# Side-chain choices in a minibinder against an antibiotic biosynthesis monooxygenase

The target was a protein annotated as an antibiotic biosynthesis monooxygenase, from an unclassified member of the Acidobacteriota. The site lay along its C-terminal helices and the strand that follows them, a surface mixing charged, aromatic and small nonpolar side chains.

Target sequence, possibly a single domain of the protein: MLILVVRLTIKAGHENEVIESFRKLQEETRREPGCIMYVVQRGIEDPRHYLIYEQYQNQAALDTHRASAHFIEYATNGFYRVVEERQAELFNPL

Starting design, a 65-residue helical minibinder: SPSIEAYIEAVEDIIGAARRVLEYLREAEGSEEEERARREEMSTIEGRLRQLENLLEQLEEERNR

This is the structural model for those sequences.
Amino acid sequence: MLILVVRLTIKAGHENEVIESFRKLQEETRREPGCIMYVVQRGIEDPRHYLIYEQYQNQAALDTHRASAHFIEYATNGFYRVVEERQAELFNPL
Amino acid sequence: SPSIEAYIEAVEDIIGAARRVLEYLREAEGSEEEERARREEMSTIEGRLRQLENLLEQLEEERNR
């Protein structure tokens, strides 16, 4: 099992427009055979901040997710167009 | 700007993932039906990869202005 945490800061003025893209990405990603968990979360104190908590069976499953049609549509051509900052980190479960 | 760097980094990660998926599909074994399905999937991913590479080139040009 591979854990990915993605932290995104959305450009000021675009905070609400990305919500639908995140929701659709979450819906489609949860249907992937290799996806164990996918939860998009919005910051309480700063609504420009988003955290995506992701679990995949292995690296190949994560790579398949990133190469998927829904990832390209909703992330690459969607909310990544209005991202100010991005941090992504992989973890192993204990 | 910081935002263009974040976008470029994300696109680079996606390109890397798409290339690895192509390698996984090339190395897989199976029946003739499974091989045909893999070739179709590879063709789809190759098309996406070309679009991603074009996007990255555009973003790098924008960064250098």

Nothing was tested at the bench, so all structures and effects on binding described here were computed predictions.

At the start, the binder's first helix ran from target Glu84 and Arg86, past Tyr80 and Thr76, to Asp63 and Ala60. Its second helix reached the target mainly through binder Arg48. Each trial made one change to the best design so far and was compared with that design.

## The second helix

In trial 1, R48H was predicted to bind more weakly. Binder Arg48 had lain against target Ala69 and Ile72 while hydrogen bonding to the backbone of Ala67. Histidine kept the packing but lost the bond, probably because it could not reach as far.

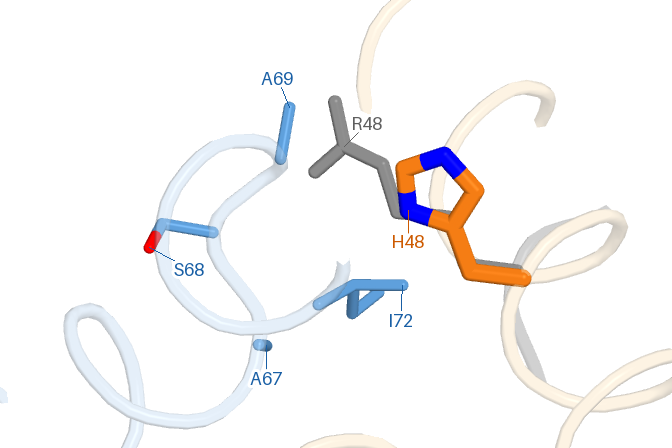
R48H beside target Ala67, Ser68, Ala69 and Ile72, with the old side chain gray, the new one orange and target residues blue. Each close-up shows one of several predicted models, with close polar atoms joined by dashes; some don't hold up in repeat predictions, and the text doesn't count them.

L55A, further along the same helix, ranked lower in trial 2. Binder Leu55 had only grazed target Thr76 and Asn77, and alanine made no lasting contact. So small a loss explained little, though the leucine may also have supported the binder's own helix packing.

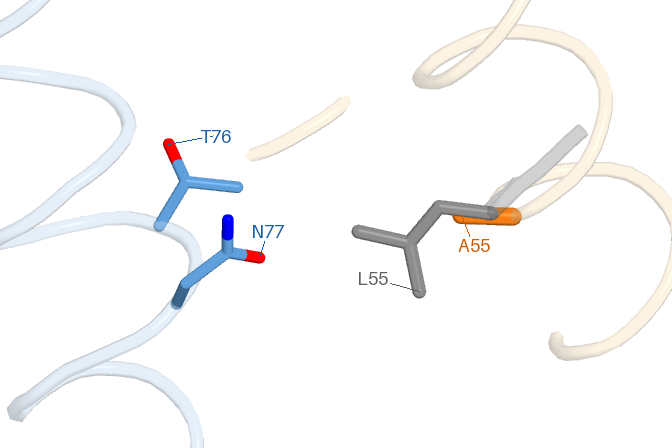
L55A with target Thr76 and Asn77.

## The first helix along the target's charged residues

Trial 3, D13E, was predicted to be neutral and was not kept. Binder Asp13 formed a salt bridge with target Arg86, and the longer glutamate reached Arg66 as well. An added ion pair can be worth little once the costs of shedding water and restraining a flexible side chain are paid, which may have applied here.

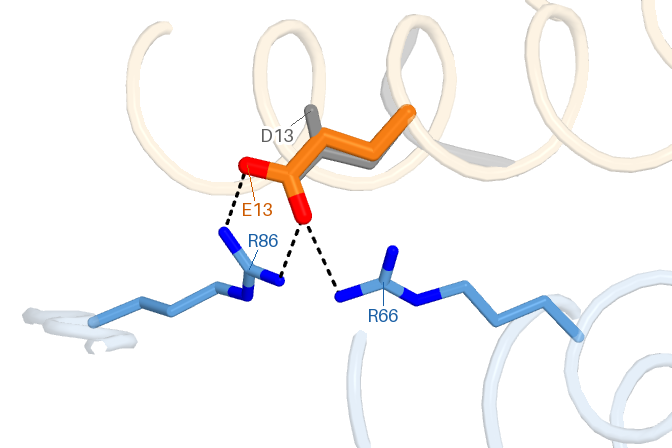
D13E with target Arg66 and Arg86.

Y24W ranked lower in trial 4. Near the end of the first helix, binder Tyr24 had rested on target Ala60 and Asp63 and hydrogen bonded to the latter. Tryptophan retained only the Ala60 contact, suggesting that its larger ring fitted this edge of the site less well.

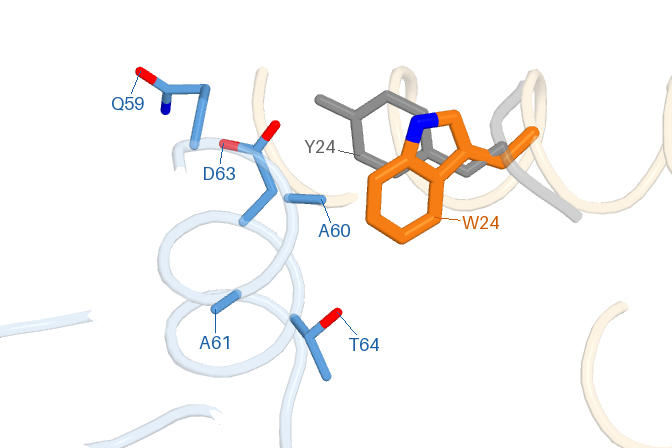
Y24W with target Gln59, Ala60, Ala61, Asp63 and Thr64.

With A17S, in trial 5, the design was predicted to bind more tightly. Binder Ala17 had sat in the middle of the first helix, against target Asp63 and Arg66. Serine preserved that packing and added a hydrogen bond to Asp63. The likely benefit was a donor placed beside a carboxylate with very little extra bulk. A17S was carried forward.

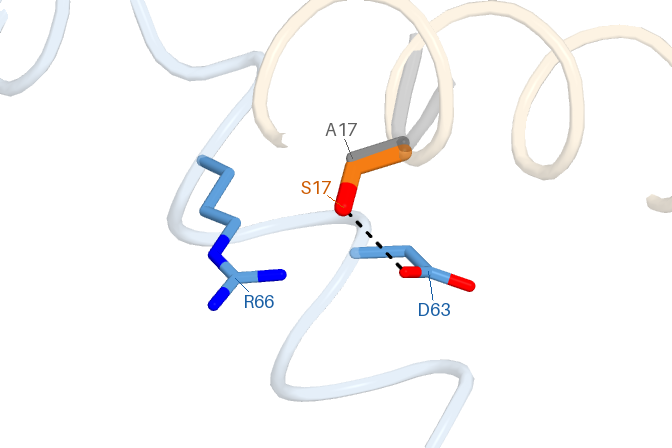
A17S with target Asp63 and Arg66.

## Charges outside the contact surface

In trial 6, E46R was predicted to be strongly deleterious. Neither glutamate nor arginine at this second-helix position held any contact with the target. Elsewhere, however, binder Ser3 lost its packing on target Glu84, binder Tyr7 its hydrogen bond to the target's Thr76 backbone, and binder Ala10 its contact with target Arg86. The charge reversal may have shifted the helices or their docking, but the local contacts offered no cause.

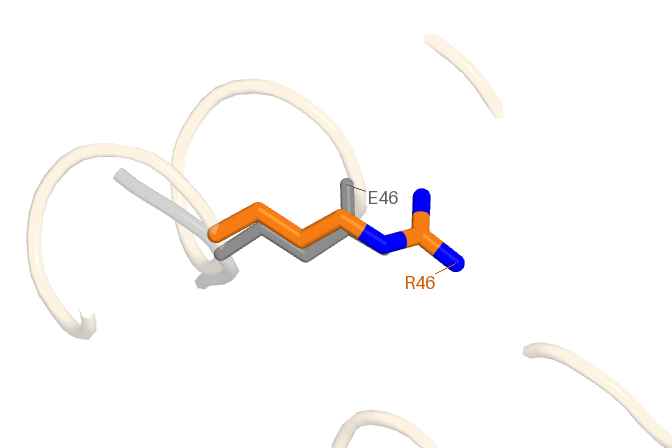
E46R, with no target residue near enough to be drawn.

E23K, a charge reversal on the first helix, ranked about the same in trial 7. Neither side chain engaged the target, consistent with a position facing solvent. The binder kept Glu23.

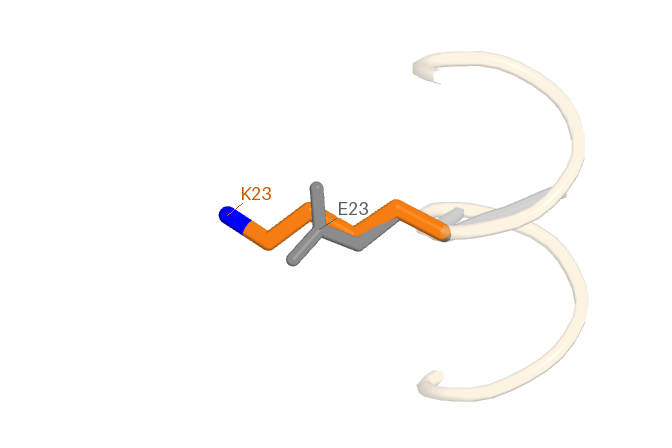
E23K, with no target residue within drawing range.

## The edges of the site

Trial 8 tried R48E, which ranked far lower. The variant could not be placed on the target with confidence, so its contacts were unknown. Glutamate cannot donate the hydrogen bond that binder Arg48 made to the backbone of target Ala67, and it also reverses the charge. Together with the histidine result, this suggested a preference for a long hydrogen-bond donor.

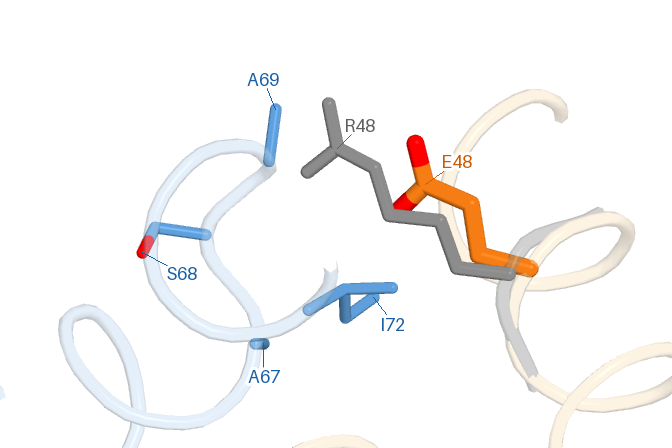
R48E laid onto the earlier design's pose, with target Ala67, Ser68, Ala69 and Ile72.

S3A, at the start of the first helix, was predicted to be neutral in trial 9. Binder Ser3 had leaned on target Glu84, whereas alanine made a backbone-to-backbone hydrogen bond with it. Such a bond needs no hydroxyl, so the side chain seemed to matter little. Ser3 stayed.

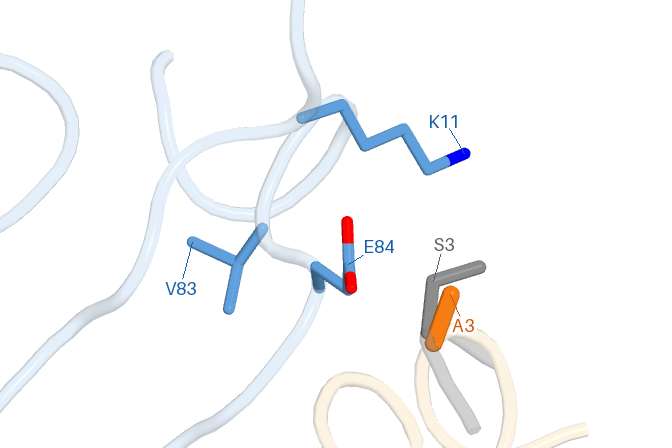
S3A with target Lys11, Val83 and Glu84.

## The surface around target Thr76

The A10E variant of trial 10 was predicted to bind more weakly. Binder Ala10, on the first helix, had nestled against target Tyr80 and Arg86. Glutamate kept those contacts and hydrogen bonded to target Thr76, which binder Tyr7 now also packed against. Fitting a larger, charged group into this space probably cost more than the new contacts returned.

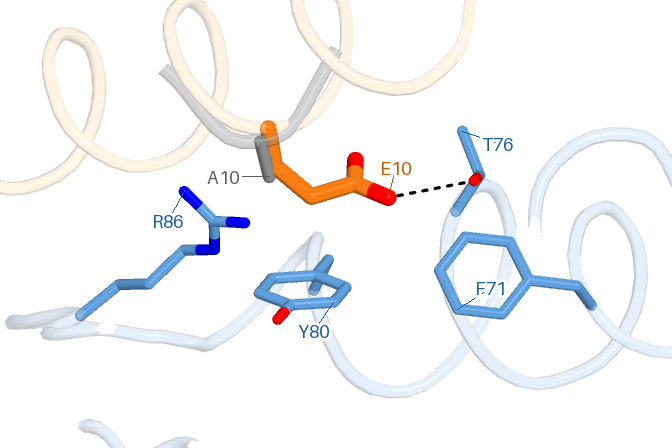
A10E with target Phe71, Thr76, Tyr80 and Arg86.

One helical turn along, I14G ranked higher in trial 11. Binder Ile14 had packed against target Phe71 and Thr76, while glycine merely brushed Arg66. Meanwhile, binder Asp13 gained packing and a salt bridge with target Arg66.

Glycine usually destabilizes a helix, and here it also gave up hydrophobic contact. One interpretation was that removing a branched side chain let the helix settle better against the target. The new salt bridge was unlikely to be the whole reason, since D13E had reached Arg66 without benefit. I14G joined A17S in the best design so far.

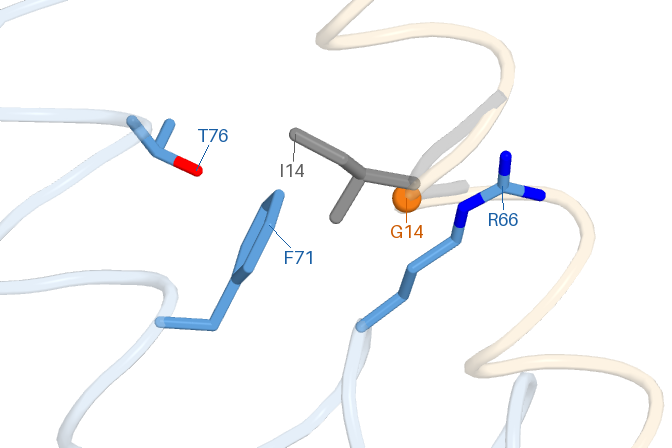
I14G with target Arg66, Phe71 and Thr76.

## The ends of the first helix

Y24E was predicted to be neutral in trial 12 and was not adopted. Glutamate gave up binder Tyr24's packing and its hydrogen bond to target Asp63, leaving only a glancing contact with Ala60. That bond was therefore dispensable in this design, and its loss alone was a poor explanation for Y24W. Tryptophan's bulk, or the changes adopted in between, might have made the difference.

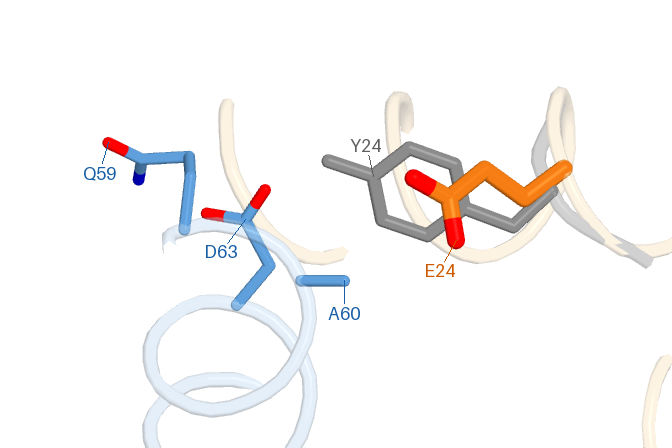
Y24E with target Gln59, Ala60 and Asp63.

In trial 13, P2R ranked level with the best design so far. Binder Pro2 hardly reached target Glu84, and arginine did no more, forming no salt bridge despite its complementary charge. Proline was retained.

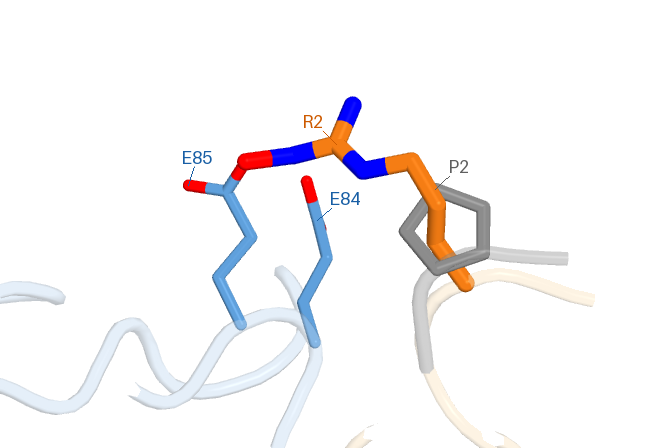
P2R with target Glu84 and Glu85.

## The first helix between target Arg86 and Asp63

Trial 14, A10L, was predicted to be deleterious. Where binder Ala10 had touched target Tyr80 and Arg86, leucine packed against Phe71, Thr76 and Tyr80 and lost Arg86. With both a charged and a hydrophobic replacement ranking lower, size looked like the shared problem.

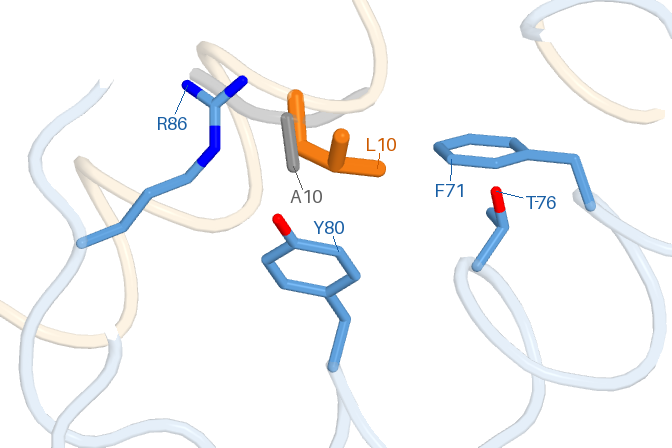
A10L with target Phe71, Thr76, Tyr80 and Arg86.

S17K was predicted to bind far more weakly in trial 15, and no reliable docked arrangement emerged. Binder Ser17 had fitted closely against target Asp63 and Arg66, hydrogen bonding to the aspartate. Lysine could in principle pair with that acid, but it was probably too long for the space and may have been repelled by Arg66.

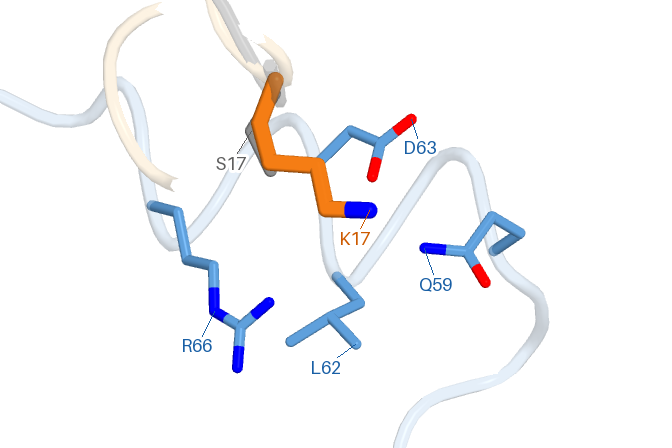
S17K with target Gln59, Leu62, Asp63 and Arg66.

E9D ranked about the same in trial 16 and was not kept. Binder Glu9 had formed a salt bridge with target Arg86 in the starting design, but by now only skimmed it, as did aspartate. The variant also lost binder Ser3's backbone hydrogen bond to target Glu84 and binder Ala6's packing on Arg86, at no evident cost.

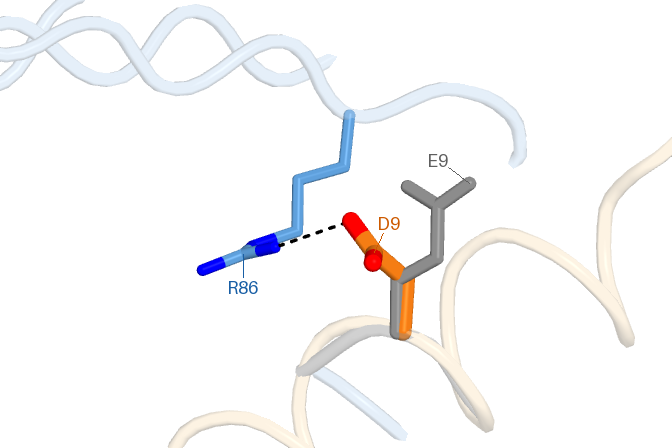
E9D with target Arg86.

## What this target wanted from a binder

The best design overall carried A17S and I14G. It ranked far higher than the start, and its interface was predicted with confidence.

Final sequence: SPSIEAYIEAVEDGIGSARRVLEYLREAEGSEEEERARREEMSTIEGRLRQLENLLEQLEEERNR

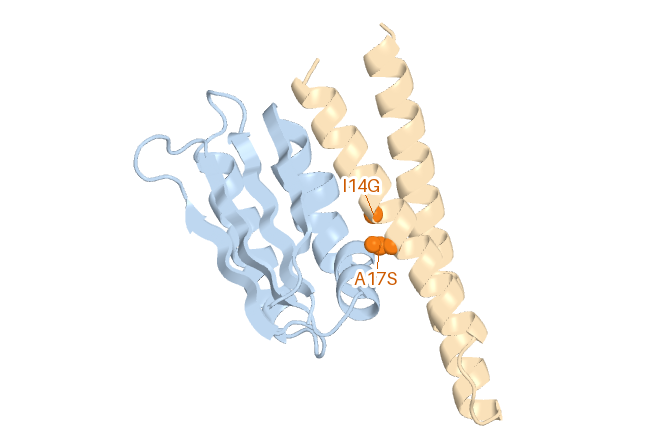
The whole final complex, with the target pale blue, the binder pale orange and the changed positions, I14G and A17S, as orange spheres.

The predictions favored small residues along the middle of the binder's first helix: alanine at position 10 against target Tyr80 and Arg86, glycine rather than isoleucine at 14, and serine at 17 to hydrogen bond with target Asp63. Around them, they favored an acid at binder position 13 for target Arg66 and Arg86, and arginine at 48 to reach the backbone of target Ala67 while packing on Ala69 and Ile72.

Binder Tyr7 against target Thr76, Tyr80 and Arg81, binder Ala6 against target Glu85 and Arg86, and binder Arg20 and Val21 against target Asp63 also belonged to the modelled interface, though none was varied. Binder positions 2, 3, 9 and 23 tolerated the changes tried, and 24 accepted glutamate.

The predictions disfavored long side chains at binder positions 10 and 17, tryptophan at 24 and either replacement of Arg48. They also favored keeping binder Glu46 and Leu55, even though these made little or no contact with the target.